The target is ribosomal RNA small subunit methyltransferase G from Acidithiobacillaceae.

Target sequence: MDGNALRQSLDQGLLAMDLDQEISPQARERLLRYLAELMSWNRTHNLTAIRDPSAAVYRHLLDSMALLPFLPKDRPVYDIGSGAGLPGIPLAVARPQQPFVLVEPAGKRVAFLRHVLSLLGLEQVEVRAQRAEELRYVDGMVLVSRATAELAEFLVMTQSCLQPGVALLLAKGPSWAEEMSRLPPDWAARFVAQPLTVPGQPPRFALCAELESAASSSHWSVPPAVGIL

Starting nanobody, numbered sequentially along the chain: QVQLVESGGGLVQAGGSLRLSCVVSGSISGVYQTGWYRQAPGKQRELVAAISSSGSTYYVDSVKGRFTISKDNAKKTVYLQMNSLKPEDTADYFCNLLRLRTRSENVWGQGTQVTVSS

This is the structural model for those sequences.
Amino acid sequence: MDGNALRQSLDQGLLAMDLDQEISPQARERLLRYLAELMSWNRTHNLTAIRDPSAAVYRHLLDSMALLPFLPKDRPVYDIGSGAGLPGIPLAVARPQQPFVLVEPAGKRVAFLRHVLSLLGLEQVEVRAQRAEELRYVDGMVLVSRATAELAEFLVMTQSCLQPGVALLLAKGPSWAEEMSRLPPDWAARFVAQPLTVPGQPPRFALCAELESAASSSHWSVPPAVGIL
Amino acid sequence: QVQLVESGGGLVQAGGSLRLSCVVSGSISGVYQTGWYRQAPGKQRELVAAISSSGSTYYVDSVKGRFTISKDNAKKTVYLQMNSLKPEDTADYFCNLLRLRTRSENVWGQGTQVTVSS
Repeated sequence: MDGNALRQSLDQGLLAMDLDQEISPQARERLLRYLAELMSWNRTHNLTAIRDPSAAVYRHLLDSMALLPFLPKDRPVYDIGSGAGLPGIPLAVARPQQPFVLVEPAGKRVAFLRHVLSLLGLEQVEVRAQRAEELRYVDGMVLVSRATAELAEFLVMTQSCLQPGVALLLAKGPSWAEEMSRLPPDWAARFVAQPLTVPGQPPRFALCAELESAASSSHWSVPPAVGIL
Repeated sequence: QVQLVESGGGLVQAGGSLRLSCVVSGSISGVYQTGWYRQAPGKQRELVAAISSSGSTYYVDSVKGRFTISKDNAKKTVYLQMNSLKPEDTADYFCNLLRLRTRSENVWGQGTQVTVSS
């Protein structure tokens, strides 16, 4: 599929998702350039299992953009287990005034991330070559992920960050309800599942939580037993 | 500020119908999606149906074909038509509204109880 067809697929997908007014023509060019680099590096670095560029428009670019309506503004965003930069790089392209941190321990993936950030001129994005367990709490953090880790495992991995004022935005498949059922009830009550609709794709969901962000939640603390739940 | 008020709940026999309403007070500018959630006693709150600003709809499998979400922008109201009700549909039903613009605001109503007797 040529570059015009990929652009048309992206444009049609954004329109169908009610995001056409949120993503400028310049941002769309950056998304397609990111995708081209991902496909190119993937031939030698196995960054993603998706090798068809037209499928990658839907399963990578549009899947990442589906999180944008739920992403809090004006707060630092941490893409946990960023991998090839998903969803972090597409979201950062859409939010050039918002700071992003891509957390990824694997050296080959880090090399790709740094290359792409330089190529796209995304100066608001930082790569941290470290494990999620090594992150420190920052007031107002938004933790995002589309990694496959189970929800309970994700909470254990990020527990050092789970303080009042932190938000979670986690992309999940249909198993989200089963994963939620394994959490303590007070933790499960923090999450709201919102549908993510990408044309022609299986249903996915955003699990959204705001830790002690509401006026009625003045005395929230990190549960002492945030471990294997 | 935006507030949501649900109405239309009640007691109904299995096989019956109810229509829930969610009235939005305040501006609907920047609304991306509205939805209905439900919570049975001792259970997690679950998504039931959602409708986007452009009218695209989503339904959880357990209600598909029986429930219909719709909106009337002139009345600032979102509806849930519930047909062929089952005892398993018994729950508190909550309206939810998500806004895109100046705040990532996720607004909830107070809920309306639906009880389906066998």

All structures and binding effects described here are computed predictions, and none is an experimental measurement.

The first mutant carries S104V, in the nanobody's CDR3, and its predicted binding is much weaker. S104 hydrogen-bonds to the backbone of target L71 and rests against P72. With valine, no reliable binding mode is found. Valine has no hydroxyl to offer the exposed backbone, which may matter in this particular pose. The starting design is kept.

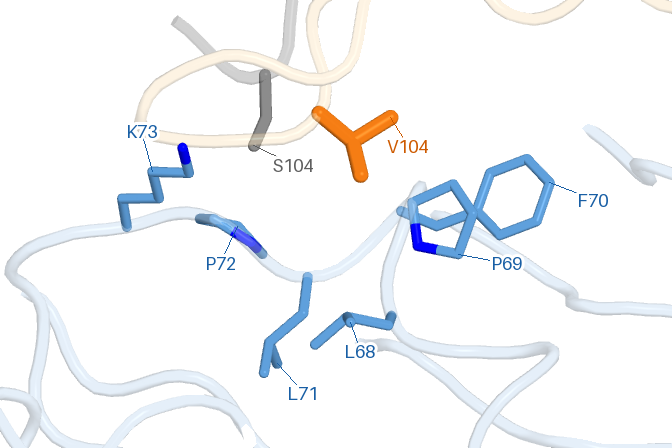
S104V laid onto the earlier pose beside target L71 and P72, with the old side chain in gray, the new one in orange and target residues in blue. Throughout, dashed lines are the polar contacts of just the one model drawn; the text follows the consensus of the predictions, so the two can differ.

With N96M, also in CDR3, the modelled interface improves. N96 hydrogen-bonds to Q194 on a target strand, whereas methionine only grazes that residue. The binder's Q33 also loses its bond to Q194, while its Q44 gains contact with target A188 and its Y58 with P203. A flexible nonpolar side chain may let the nanobody settle better along the strand, although the local contacts alone do not explain the gain. This becomes the best design so far.

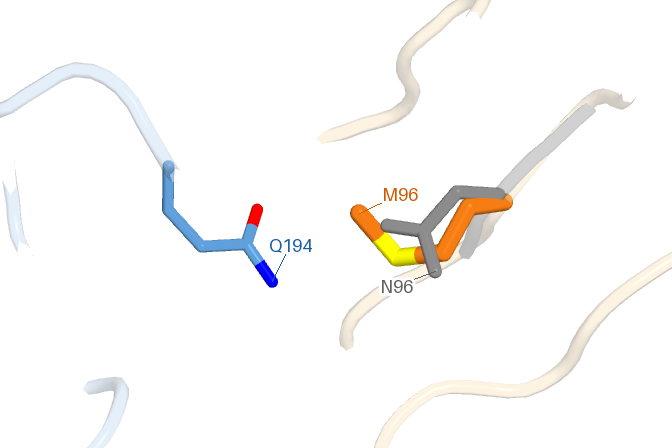
N96M beside target Q194.

L100I, further along CDR3, is expected to help. Leucine and isoleucine both lie against target E22 and P69, so the contacts offer no explanation. Isoleucine branches closer to the backbone and might fit or steady the loop better. The mutation is carried forward with N96M.

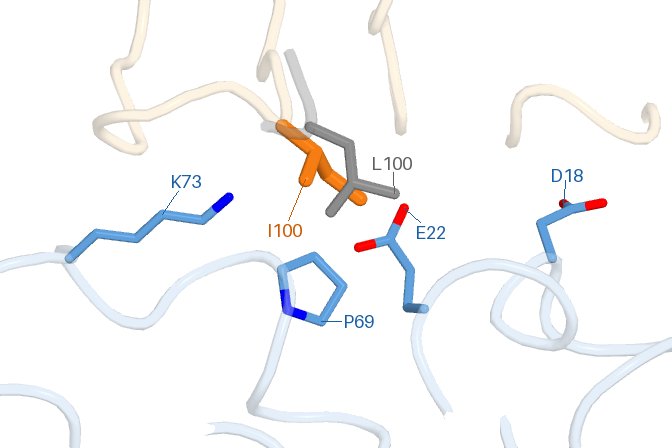
L100I with target D18, E22, P69 and K73.

The CDR2 mutation S52L makes predicted binding far weaker. In the best design so far, S52 makes only glancing contact with target D18. Leucine brushes M17, D18 and T197 without packing firmly on any of them. The binder's Q33 regains its hydrogen bond to target Q194, but M96 loses the packing it now has on that residue. In this pose the extra bulk seems to disturb the fit without finding a useful surface. Serine stays.

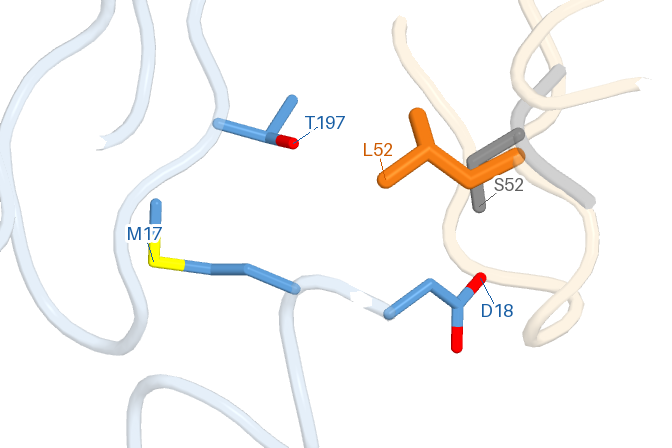
S52L among target M17, D18 and T197.

The modelled interface deteriorates sharply with S54E, in the same loop. S54 hydrogen-bonds to target D18 through both its backbone and its side chain, and the glutamate mutant cannot be placed with confidence. Replacing a hydroxyl donor with a negative charge next to an aspartate is a likely cause. The mutation is dropped.

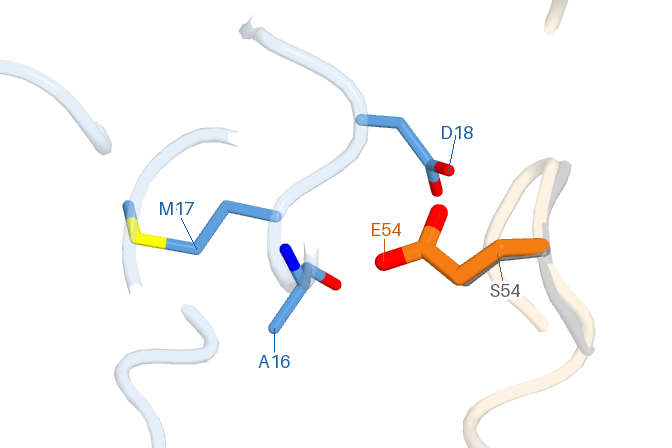
S54E laid onto the earlier pose near target A16, M17 and D18.

S54D is expected to hurt badly and is also set aside. Again, no dependable pose replaces the one in which serine bonds to target D18. Since the shorter acid fares poorly too, charge or the missing hydroxyl is a more plausible explanation than length.

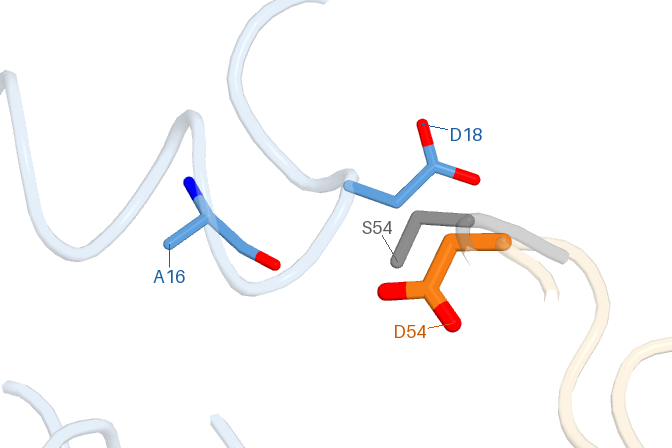
S54D near target A16 and D18.

Y32Q/S54G/I100W changes all three CDRs, and predicted binding is much weaker. In CDR1, Y32 hydrogen-bonds to the backbone of target M17 and lies against D18, L19 and P69. S54 bonds to D18, and I100 contacts E22 and P69. The mutant has no convincing pose. It removes an aromatic ring and the serine hydroxyl while adding a bulky indole, and any of these could be responsible. None is retained.

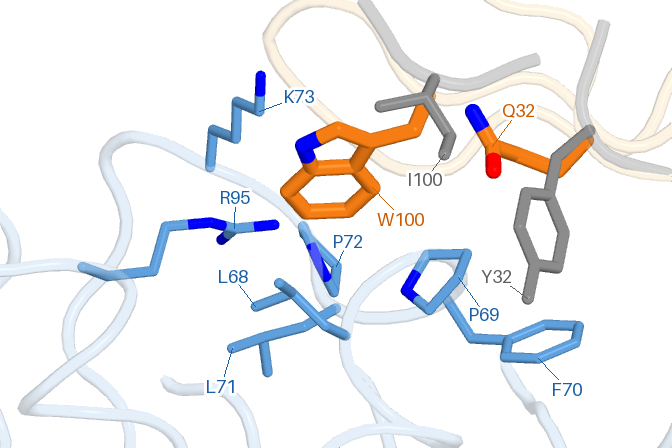
Y32Q and I100W laid onto the earlier pose, with target residues L68 to K73 and R95.

The CDR3 mutant M96N/T102S/S104N gives a markedly poorer modelled interface. M96 packs against target Q194, which the restored asparagine scarcely reaches. T102 skims target K73, while S102 makes a backbone hydrogen bond to it. N104 preserves the bonds that S104 now makes to the backbone of target P69 and L71. Elsewhere, the binder's Y37 gains a hydrogen bond to Q194 and its N106 loses one. Giving up methionine is a reasonable suspect in light of N96M, but the mutations cannot be separated. Evidently, keeping the bonds at position 104 is not enough, and the best design so far is unchanged.

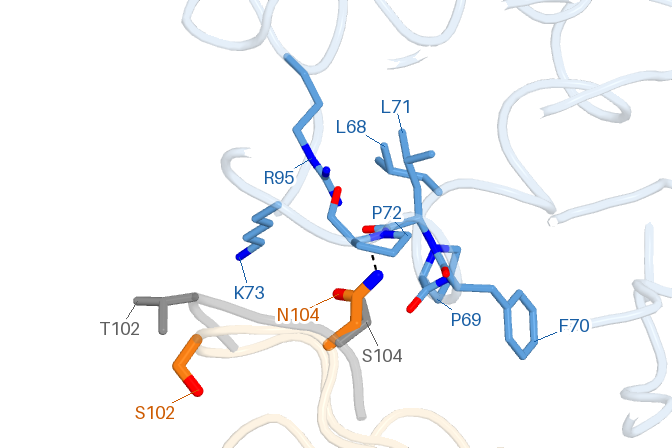
T102S and S104N with target residues L68 to K73 and R95.

For Y58R, in CDR2, predicted binding falls steeply. The tyrosine ring lies on target P195, P203 and F205, a nonpolar patch well suited to an aromatic face. The arginine mutant has no trustworthy pose, perhaps because a flexible, charged side chain covers this patch poorly. Tyrosine is kept.

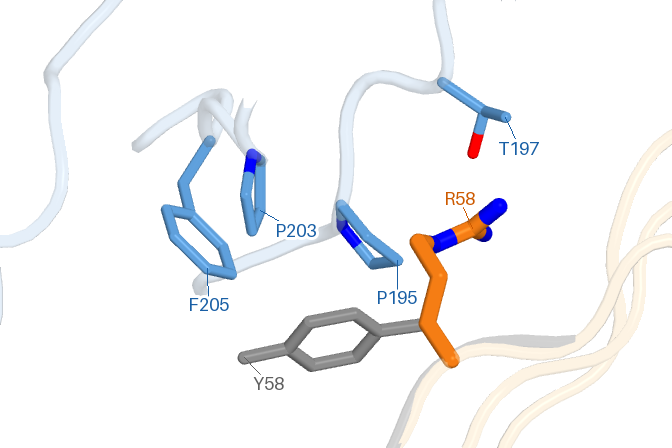
Y58R laid onto the earlier pose over target P195, T197, P203 and F205.

Q33R, in CDR1, is expected to hurt considerably. Q33 rests on target P195, and with arginine the complex is no longer reliably modelled. There may be too little room for a longer side chain, or no partner for its charge. The mutation is rejected.

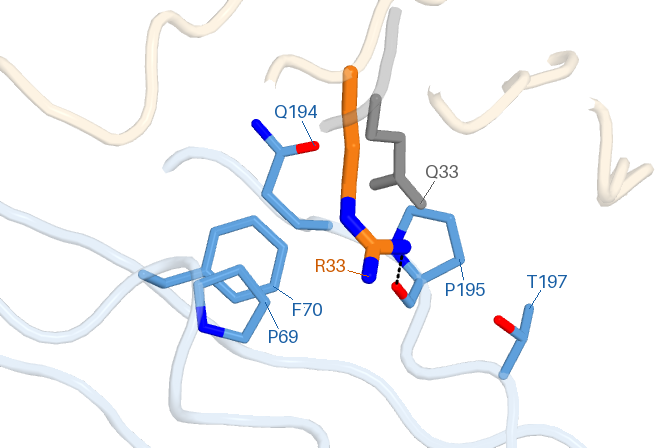
Q33R with target P69, F70, Q194, P195 and T197.

With Q33L/S104A/N106G, spanning CDR1 and CDR3, the modelled interface deteriorates severely. Beforehand, Q33 contacts target P195, S104 bonds to the backbone of P69 and L71, and N106 bonds to Q194. Afterwards, no pose is well supported. None of the new side chains can form a hydrogen bond, which suggests a loss of polar anchoring, though no single mutation can be blamed. All three are discarded.

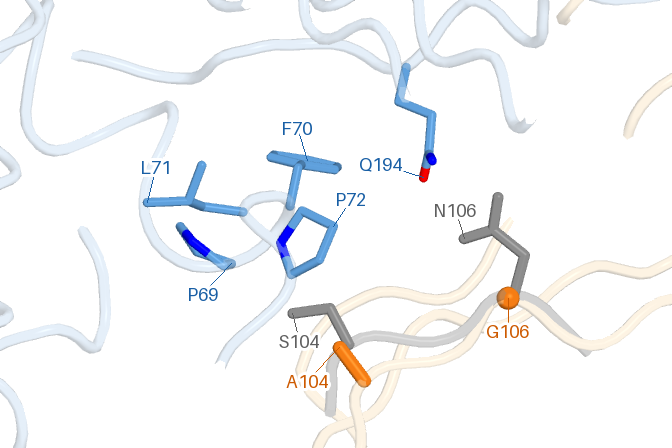
S104A and N106G laid onto the earlier pose near target P69 to P72 and Q194.

Y58L leaves predicted binding far weaker. The tyrosine's contacts with target P195, P203 and F205 give way to an uncertain placement of the whole nanobody. Leucine is nonpolar but smaller and not flat, so hydrophobicity alone appears insufficient here. It is not adopted.

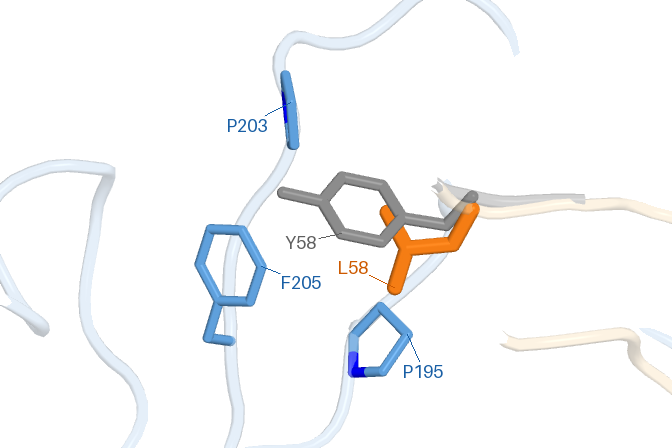
Y58L laid onto the earlier pose over target P195, P203 and F205.

Y58F leaves predicted binding essentially unchanged. Phenylalanine keeps the packing on target P195 and F205 but loses P203, while the binder's Q44 gains a hydrogen bond to the backbone of target A189. Read alongside the arginine and leucine mutants, this suggests that the ring matters and the hydroxyl is dispensable. With nothing gained overall, Y58 remains.

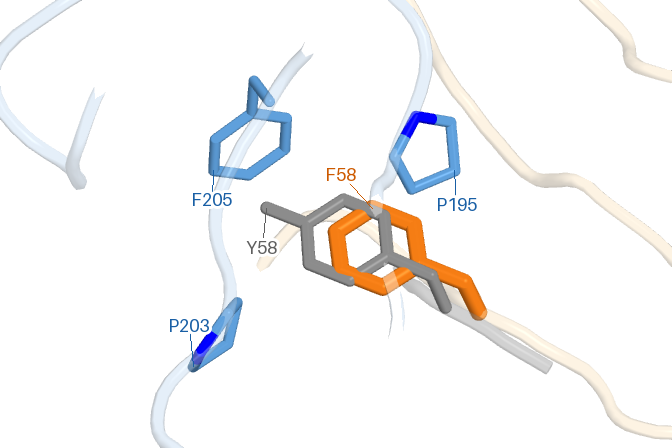
Y58F over target P195, P203 and F205.

S52L/T102R/S104I combines changes in CDR2 and CDR3, and the modelled interface improves. The nanobody shifts on the target. Where S52 hardly met target D18, L52 packs on P195. Where T102 only skimmed K73, R102 bonds to the backbone of D74, packs against R75 and bonds to R75 through its own backbone. I104 gives up the serine's bonds to P69 and L71, nestles against P72, A167 and C208, and makes a backbone hydrogen bond to E210.

The shift costs the binder's Y32 its contacts with target M17, D18 and L19. In exchange, its Q33 and I100 reach target F70, and its L47 reaches W176. S52L alone was predicted to hurt, as was valine at position 104, so these nonpolar side chains probably pay off in the shifted pose. No one mutation can take the credit, and all three are kept.

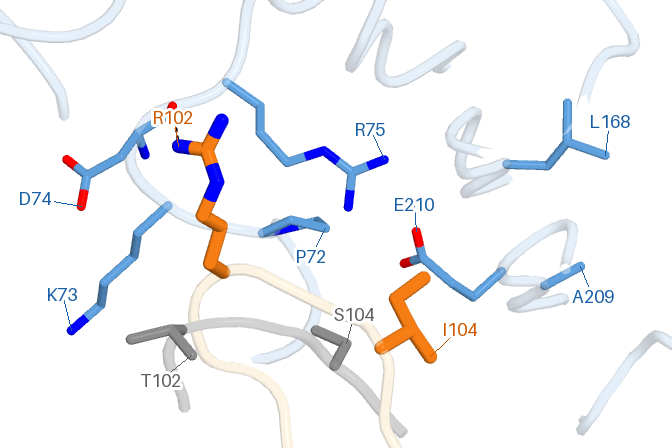
T102R and S104I, with the old binder laid onto the new pose, near target P72 to R75, L168, A209 and E210.

The best design overall is therefore S52L/N96M/L100I/T102R/S104I. Its interface is modelled with confidence, and its predicted binding is much stronger than that of the starting nanobody.

Final sequence: QVQLVESGGGLVQAGGSLRLSCVVSGSISGVYQTGWYRQAPGKQRELVAAILSSGSTYYVDSVKGRFTISKDNAKKTVYLQMNSLKPEDTADYFCMLLRIRRRIENVWGQGTQVTVSS

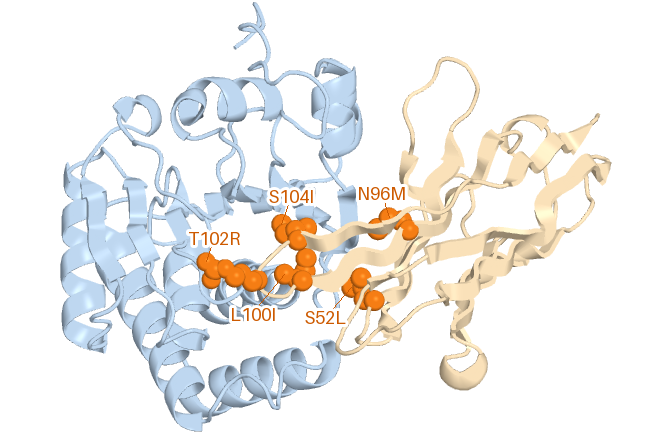
The final complex, with the target in pale blue, the binder in pale orange and the side chains that differ from the start as orange spheres.

The predictions favor a binder that covers the target's V192 to P195 strand and nearby F205 with largely nonpolar side chains. Binder position 58 needs an aromatic ring over P195 and F205, supported by L47, A50 and, in the shifted pose, L52. Methionine is preferred to asparagine at position 96, against V192 and Q194, while Y37 bonds to the strand's backbone at A193.

The other main surface runs from target F70 to R75 and across to E210. Here the predictions favor aliphatic side chains at binder positions 98, 100 and 104, with isoleucine at 100 and, in the shifted pose, at 104. These are accompanied by hydrogen bonds from R101 and R102 to the target loop, and by salt bridges from R103 to target E210 and E212.

The predictions argue against acids at binder position 54 when it faces target D18, arginine at 33, and arginine or leucine at 58. They also disfavor leucine at 52 or valine at 104 as isolated changes in the original pose, since the value of nonpolar side chains at those positions appears to depend on how the nanobody sits.